Mutations in a minibinder against a bacterial PTS EIIB type-4 domain-containing protein

Target sequence: MVAQPAGDLNGLVVRVDDRLFHGQILYGWANGWAEAIWLVHDIVAANSTERALYEEQMEGVKGGILTIDEALARYHSSGCSVGRCLLIVASCVDLKRLIDGGARPYEIHLANLGEGEGKISIADSVNLSKDDCNIIENLQADGLSICLRKLPQSETKPVVIPSE

Starting binder, 79 residues: SEDFIELVKKQAREVKKEVIKNLEEFYNGDSDLSEEEFKKLLEENAKEKAKEVREEAKKINVSDEEYERILEYILKLMI

The site combines a target helix bearing E50, L53, Y54, E56 and Q57 with a loop and helix running from R19 to Y27. The binder meets it with helices 1 and 3. All structures and outcomes here are computed predictions, and none comes from an assay. Mutations always refer to the binder.

1. If we introduce V19I, E24L and Y73D, we see far looser predicted binding. Originally V19 touches target G23, E24 is peripheral, and Y73 hydrogen-bonds to target E50 while lying against L53, Y54 and Q57. The mutant has no reliable pose. A short aspartate plausibly gives up that packing and repels target E50.

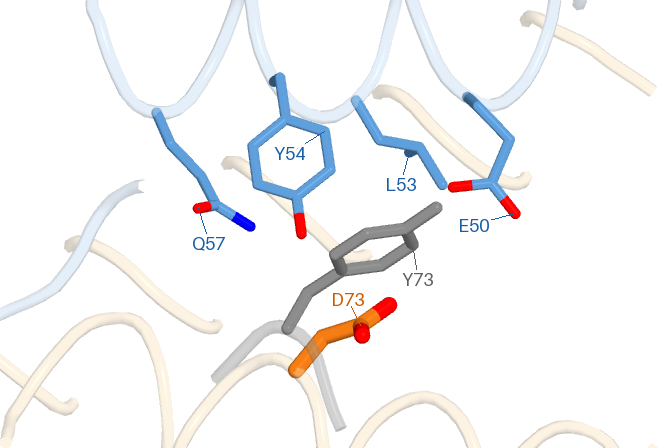
Y73D laid onto the earlier pose, with the old side chain gray, the new one orange, and target E50, L53, Y54 and Q57 blue. In every panel, a dashed line is a polar contact in that particular model; only those that persist from model to model count as bonds in the text.

2. For this binder, combining L23V, E24R and E35R hinders predicted binding. In the start, L23 rests on target Y27, E24 grazes V2 and Y27, and E35 makes no lasting contact. Valine may be too short to reach the target ring, but the mutant cannot be placed with confidence.

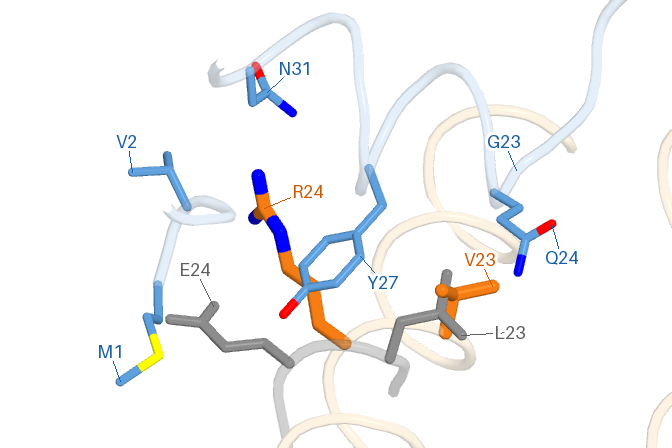
L23V and E24R near target V2, G23, Q24 and Y27.

3. Scoring of V19H, L23N and L77H places the mutant far below the best design so far in predicted binding. The original residues make nonpolar contacts: V19 with target G23, L23 with Y27, and L77 with F21, H22 and Q57. No dependable pose emerges, perhaps because polar replacements are costly to bury here.

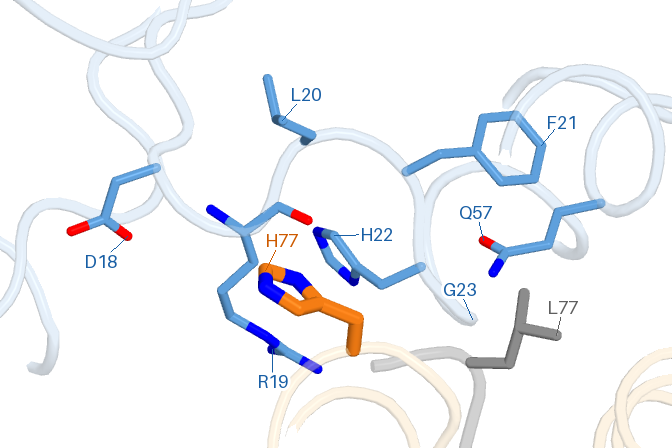
L77H laid onto the earlier pose, near target F21, H22, G23 and Q57.

4. If we introduce K9R, E24N and K76E, we see looser modelled binding. Beforehand, K9 lies against target E56, E24 hardly engages, and K76 hydrogen-bonds to target Y54 and, through its backbone, to R19 and G23. Reversing the charge at binder position 76 may disturb this arrangement, though the new pose is too uncertain to tell.

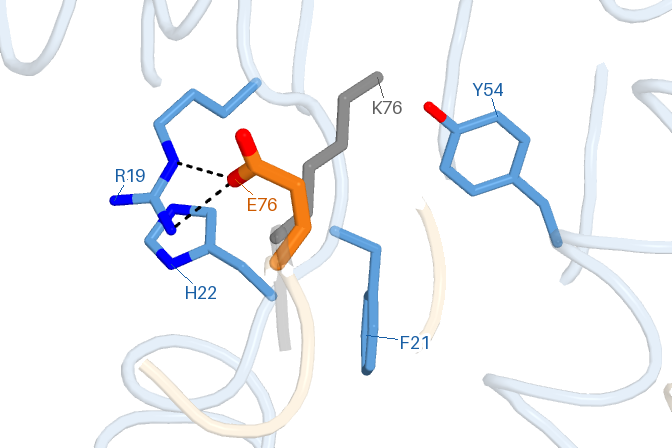
K76E beside target R19, F21, H22 and Y54.

5. For this binder, combining F4K, V8K and K16P greatly hinders predicted binding. F4 and V8 cover target L53 in the start, while K16 hydrogen-bonds to the target backbone at E56 and Q57. The mutant finds no convincing placement. Proline cannot donate those bonds and may kink helix 1, and lysines are probably poor partners for a leucine.

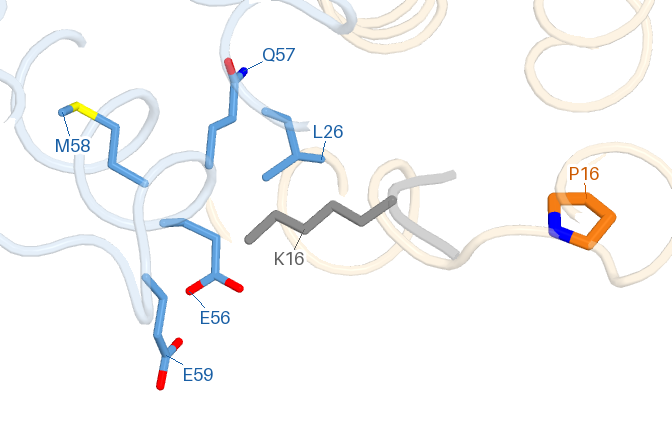
K16P laid onto the earlier pose, near target L26, E56, Q57 and E59.

6. Scoring of K16R, Y73R and I79Q places the mutant far above the best design so far in predicted binding. R73 turns the tyrosine's hydrogen bond with target E50 into a salt bridge and still lies along L53 and Y54. R16 keeps the packing against target L26 and Q57, with its bonds to the backbone moving from E56 and Q57 to Q57 and E59. Q79 trades packing on target R19 for a backbone hydrogen bond. The pose shifts: binder I5 and V8 reach target T49, while binder K76 loses its bonds to G23 and Y54. Arginine's long stem and charged tip seem to suit this surface, although no single mutation can be credited. All three are carried forward.

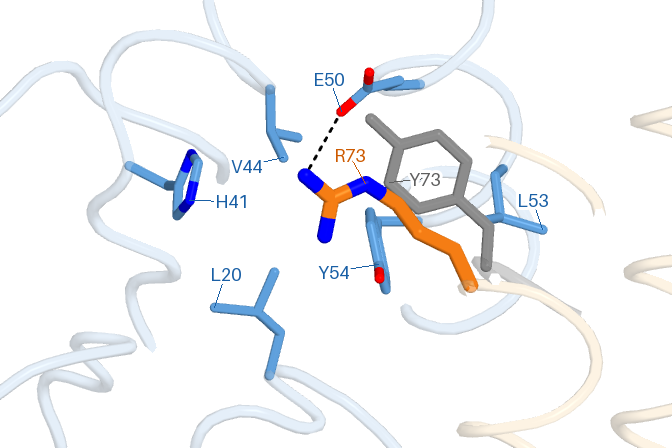
Y73R, with the old binder laid onto the new pose, near target E50, L53 and Y54.

7. If we introduce K9R, L23F and K76N, we see tighter predicted binding. R9 retains the lysine's contacts with target A52 and E56 and adds salt bridges to E55 and E56. F23 touches target Q24 as well as G23 and Y27, and N76 stays against target R19. Binder L77 forms a backbone bond with target G23, while Q79 loses its own to R19. Charge pairing and broader packing are plausible contributors. K9R also appears in the unsuccessful mutant 4, so its company matters. All three are carried forward.

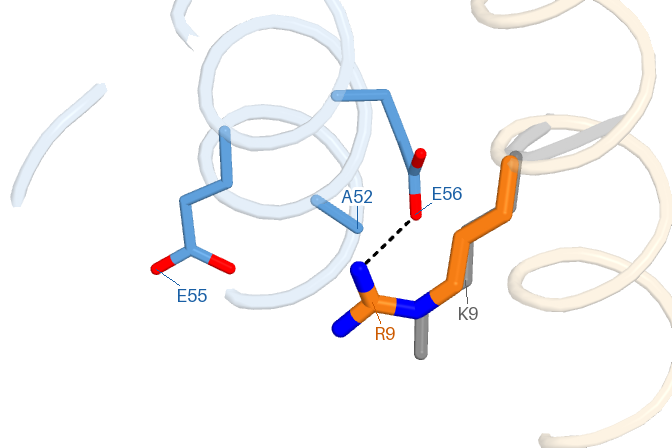
K9R beside target A52, E55 and E56.

8. For this binder, combining I5T, A12G and I20L is roughly neutral for predicted binding. T5 adds a hydrogen bond to target T49, and L20 keeps the contact with target L26. G12 retains a backbone bond to target Q57 but loses alanine's packing against L53 and E56. Gains and losses appear to cancel, and the mutations are not kept.

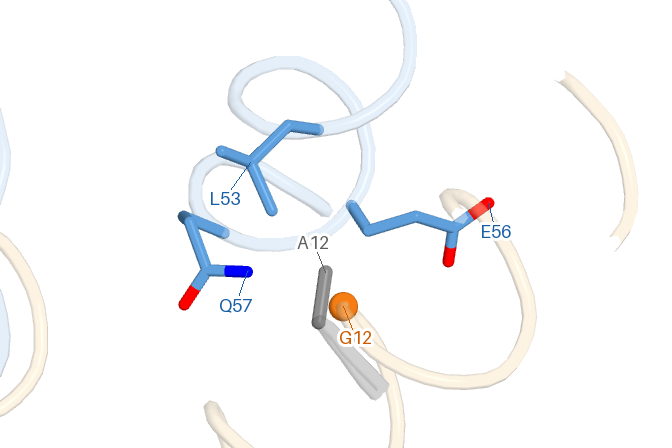
A12G beside target L53, E56 and Q57.

9. Scoring of A12G, K49F and N76D places the mutant far below the best design so far in modelled binding. D76 gains a salt bridge with target R19, and binder position 49 stays out of the interface. However, the pose shifts, G12 loses steady contact, and binder I5 and V8 leave target T49. The new charge pair apparently cannot make up for the other changes.

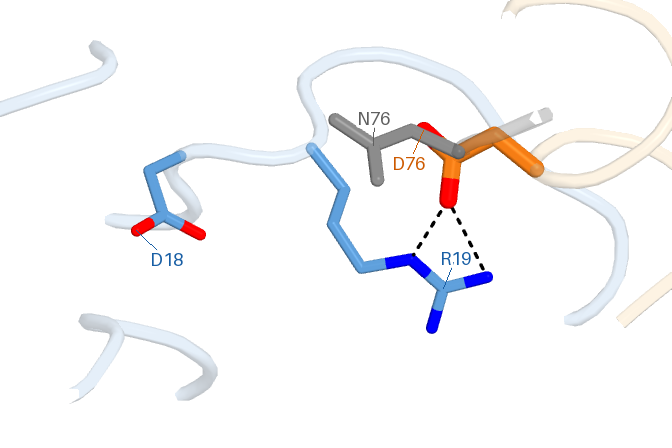
N76D beside target D18 and R19.

10. If we introduce Q11K, A12G and E24T, predicted binding holds about steady. Neither residue at binder position 11 makes lasting contact, and T24 only brushes target Y27, where glutamate packs. G12 again keeps just its backbone bond to target Q57. Together with mutant 8, this suggests that alanine's methyl group is dispensable. The best design so far is unchanged.

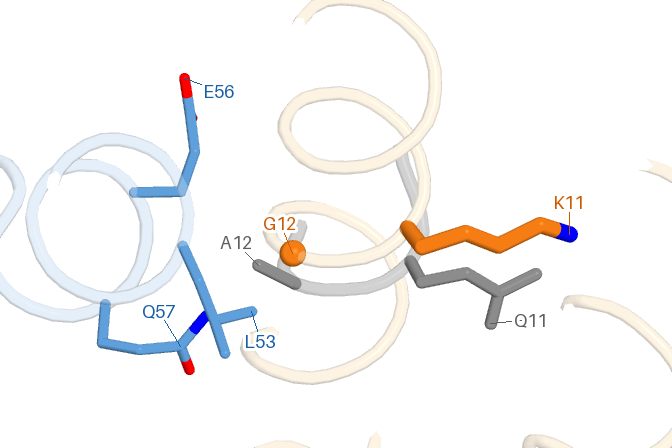
A12G and Q11K with target L53, E56 and Q57.

11. For this binder, combining R9H, V19A and Y27F greatly hinders predicted binding. H9 hydrogen-bonds to target E56 but lacks the salt bridges, and A19 scarcely reaches target G23. F27 adds contact with target L151, while binder N28 loses its bond to target Y27. Lost charge pairing and thinner packing probably outweigh the gain.

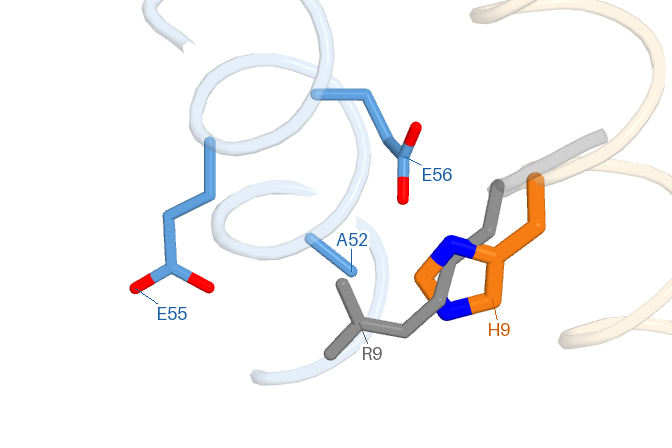
R9H beside target A52, E55 and E56.

12. Scoring of I5D, V8I and V19A places the mutant far below the best design so far in computed binding. D5 replaces packing against target T49 with a hydrogen bond, I8 keeps valine's partners, and A19 loses target G23. V19A is shared with mutant 11, which casts suspicion on it without isolating it.

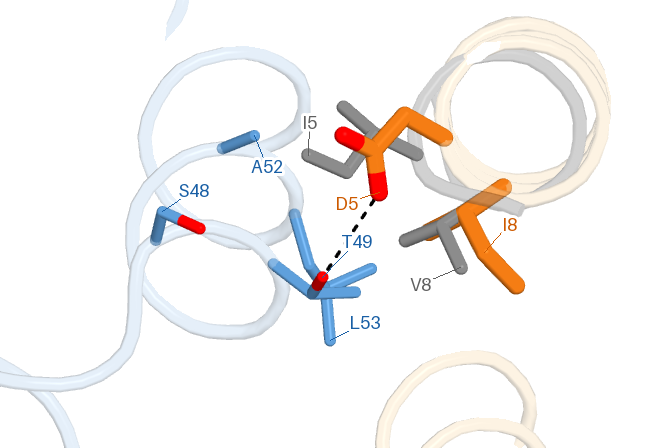
V8I and I5D near target S48, T49, A52 and L53.

13. If we introduce E24F, E66N and Q79H, we see little change in predicted binding. F24 extends from target Y27 to N31, and H79 stays on target R19 while adding a backbone bond to H22. N66 gives up the hydrogen bond to target T49. These positions seem to tolerate some exchange of contacts, and the mutations are not kept.

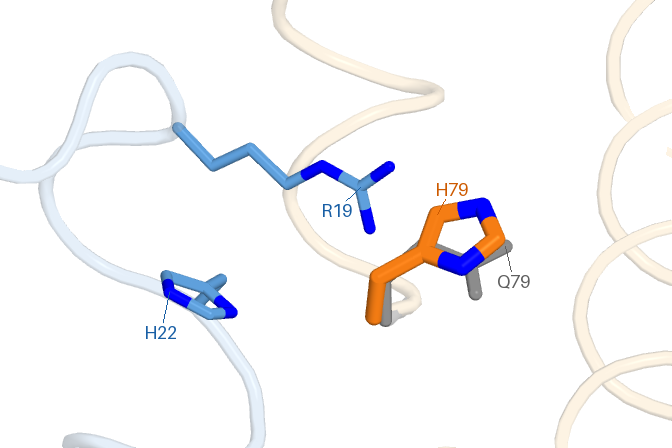
Q79H beside target R19 and H22.

14. For this binder, combining I5N, E66Y and I70L greatly hinders modelled binding. N5 adds a hydrogen bond to target T49, Y66 bonds to target N47 instead of T49, and L70 preserves the packing against T49 and E50. These local contacts do not explain the drop. Elsewhere, binder R9 loses its salt bridge to target E55, which may contribute.

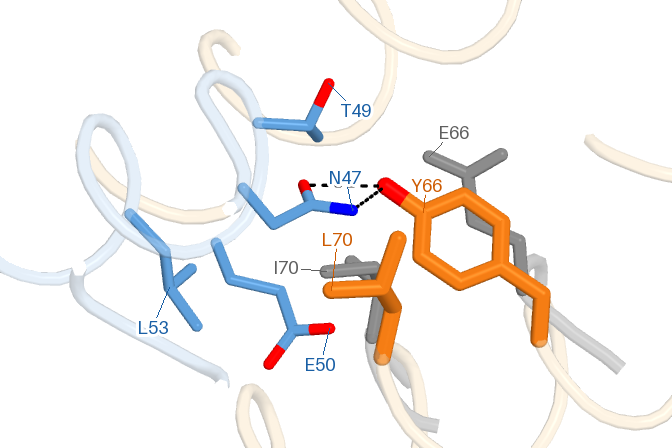
I70L and E66Y near target N47, T49, E50 and L53.

15. Scoring of F4H, R16I and E66S places the mutant far below the best design so far in predicted binding. Before mutation, F4 and E66 engage target T49, and R16 bonds to the target backbone at Q57 and E59. Afterwards the pose is unresolved. Isoleucine's side chain cannot donate hydrogen bonds, so an anchor is probably lost.

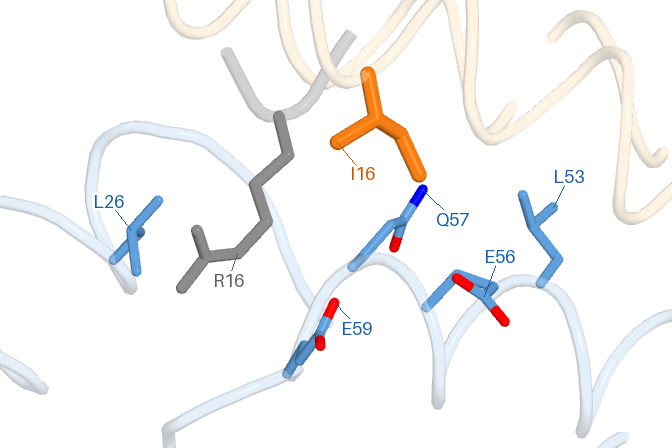
R16I near target L26, E56, Q57 and E59.

16. If we introduce R9E, N76F and L77F, we see looser predicted binding. E9 loses the salt bridges and sets a negative charge beside target E56, making repulsion a likely cause. F76 remains against target R19. F77 keeps the backbone bond to target G23 and the contact with Q57, but exchanges L53 and Y54 for F21 and H22.

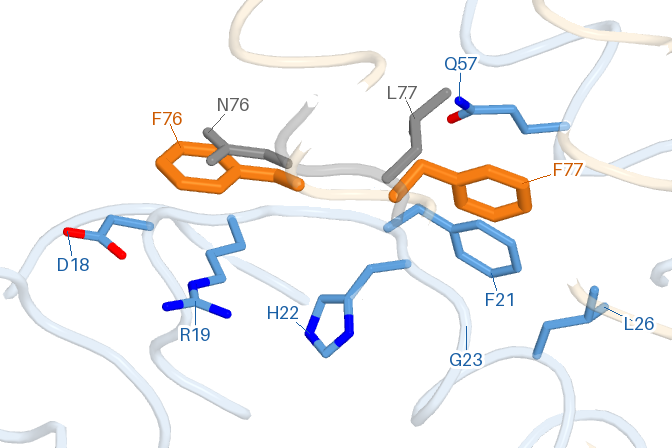
L77F and N76F near target R19, F21, H22, G23 and Q57.

17. For this binder, combining R16M, F23W and L77R greatly hinders predicted binding. With no trustworthy pose, only the old contacts offer clues. M16 cannot reproduce arginine's bonds to the target backbone, W23 may crowd target G23, Q24 and Y27, and R77 brings charge to where leucine nestles against target L53 and Y54.

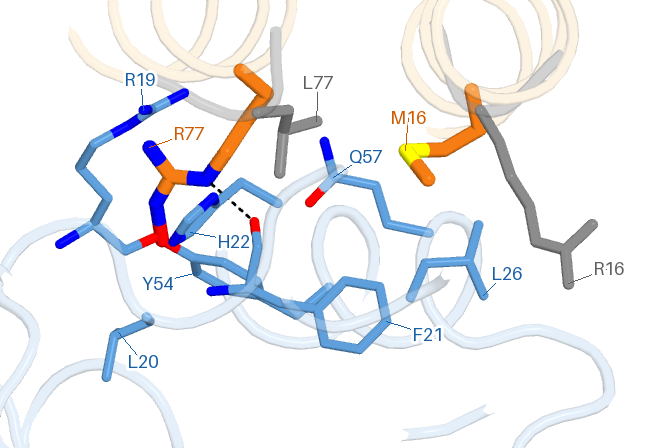
L77R and R16M near target F21, H22, L26, Y54 and Q57.

18. Scoring of R9H, A12V and L77W places the mutant far below the best design so far in computed binding. H9 again forfeits the salt bridges, V12 loses the backbone bond to target Q57, and W77 no longer meets target L53 and Y54. Binder F4, V8 and E66 all release target T49, suggesting that the bulkier residues unsettle the fit.

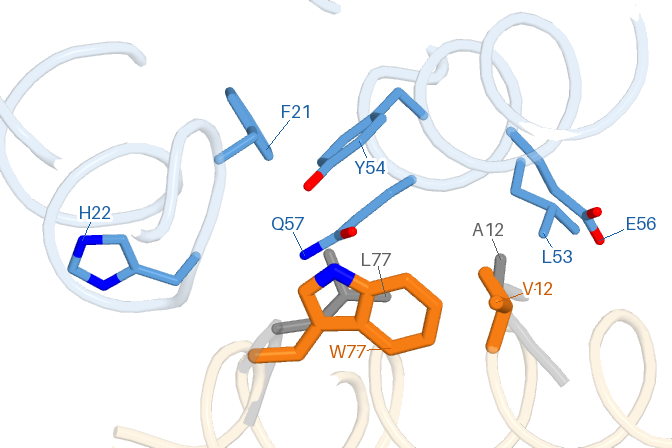
L77W and A12V near target F21, H22, L53, Y54, E56 and Q57.

The best design overall is mutant 7, which carries K9R, K16R, L23F, Y73R, K76N and I79Q. It has a confidently modelled interface and is predicted to bind far better than the start.

Final sequence: SEDFIELVRKQAREVRKEVIKNFEEFYNGDSDLSEEEFKKLLEENAKEKAKEVREEAKKINVSDEEYERILERILNLMQ

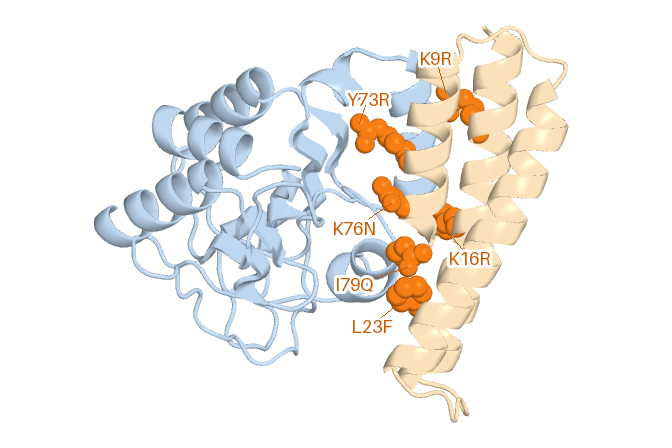
The final complex, with the target pale blue, the binder pale orange, and side chains that differ from the start as orange spheres.

Against this target, the predictions favor long, positively charged side chains along the acidic helix. Binder R9 pairs with target E55 and E56, binder R73 pairs with E50, and binder R16 bonds to the backbone of Q57 and E59. The binder's unmutated R13 and R69 add salt bridges to E56 and E50, respectively.

They also favor well-fitted nonpolar residues: binder F4, I5 and V8 around target T49, V19 on G23, F23 across G23, Q24 and Y27, and L77 against L53, Y54 and Q57. Neutral polar N76 and Q79 sit against target R19. Binder positions 20, 24 and 79 appear to allow some variety.

Because mutations always come in groups, the cautions are inferences. On the binder, the predictions disfavor acidic residues at 9, 73 and 76, histidine at 9, side chains that cannot donate hydrogen bonds at 16, alanine at 19, and polar or bulkier replacements for L77.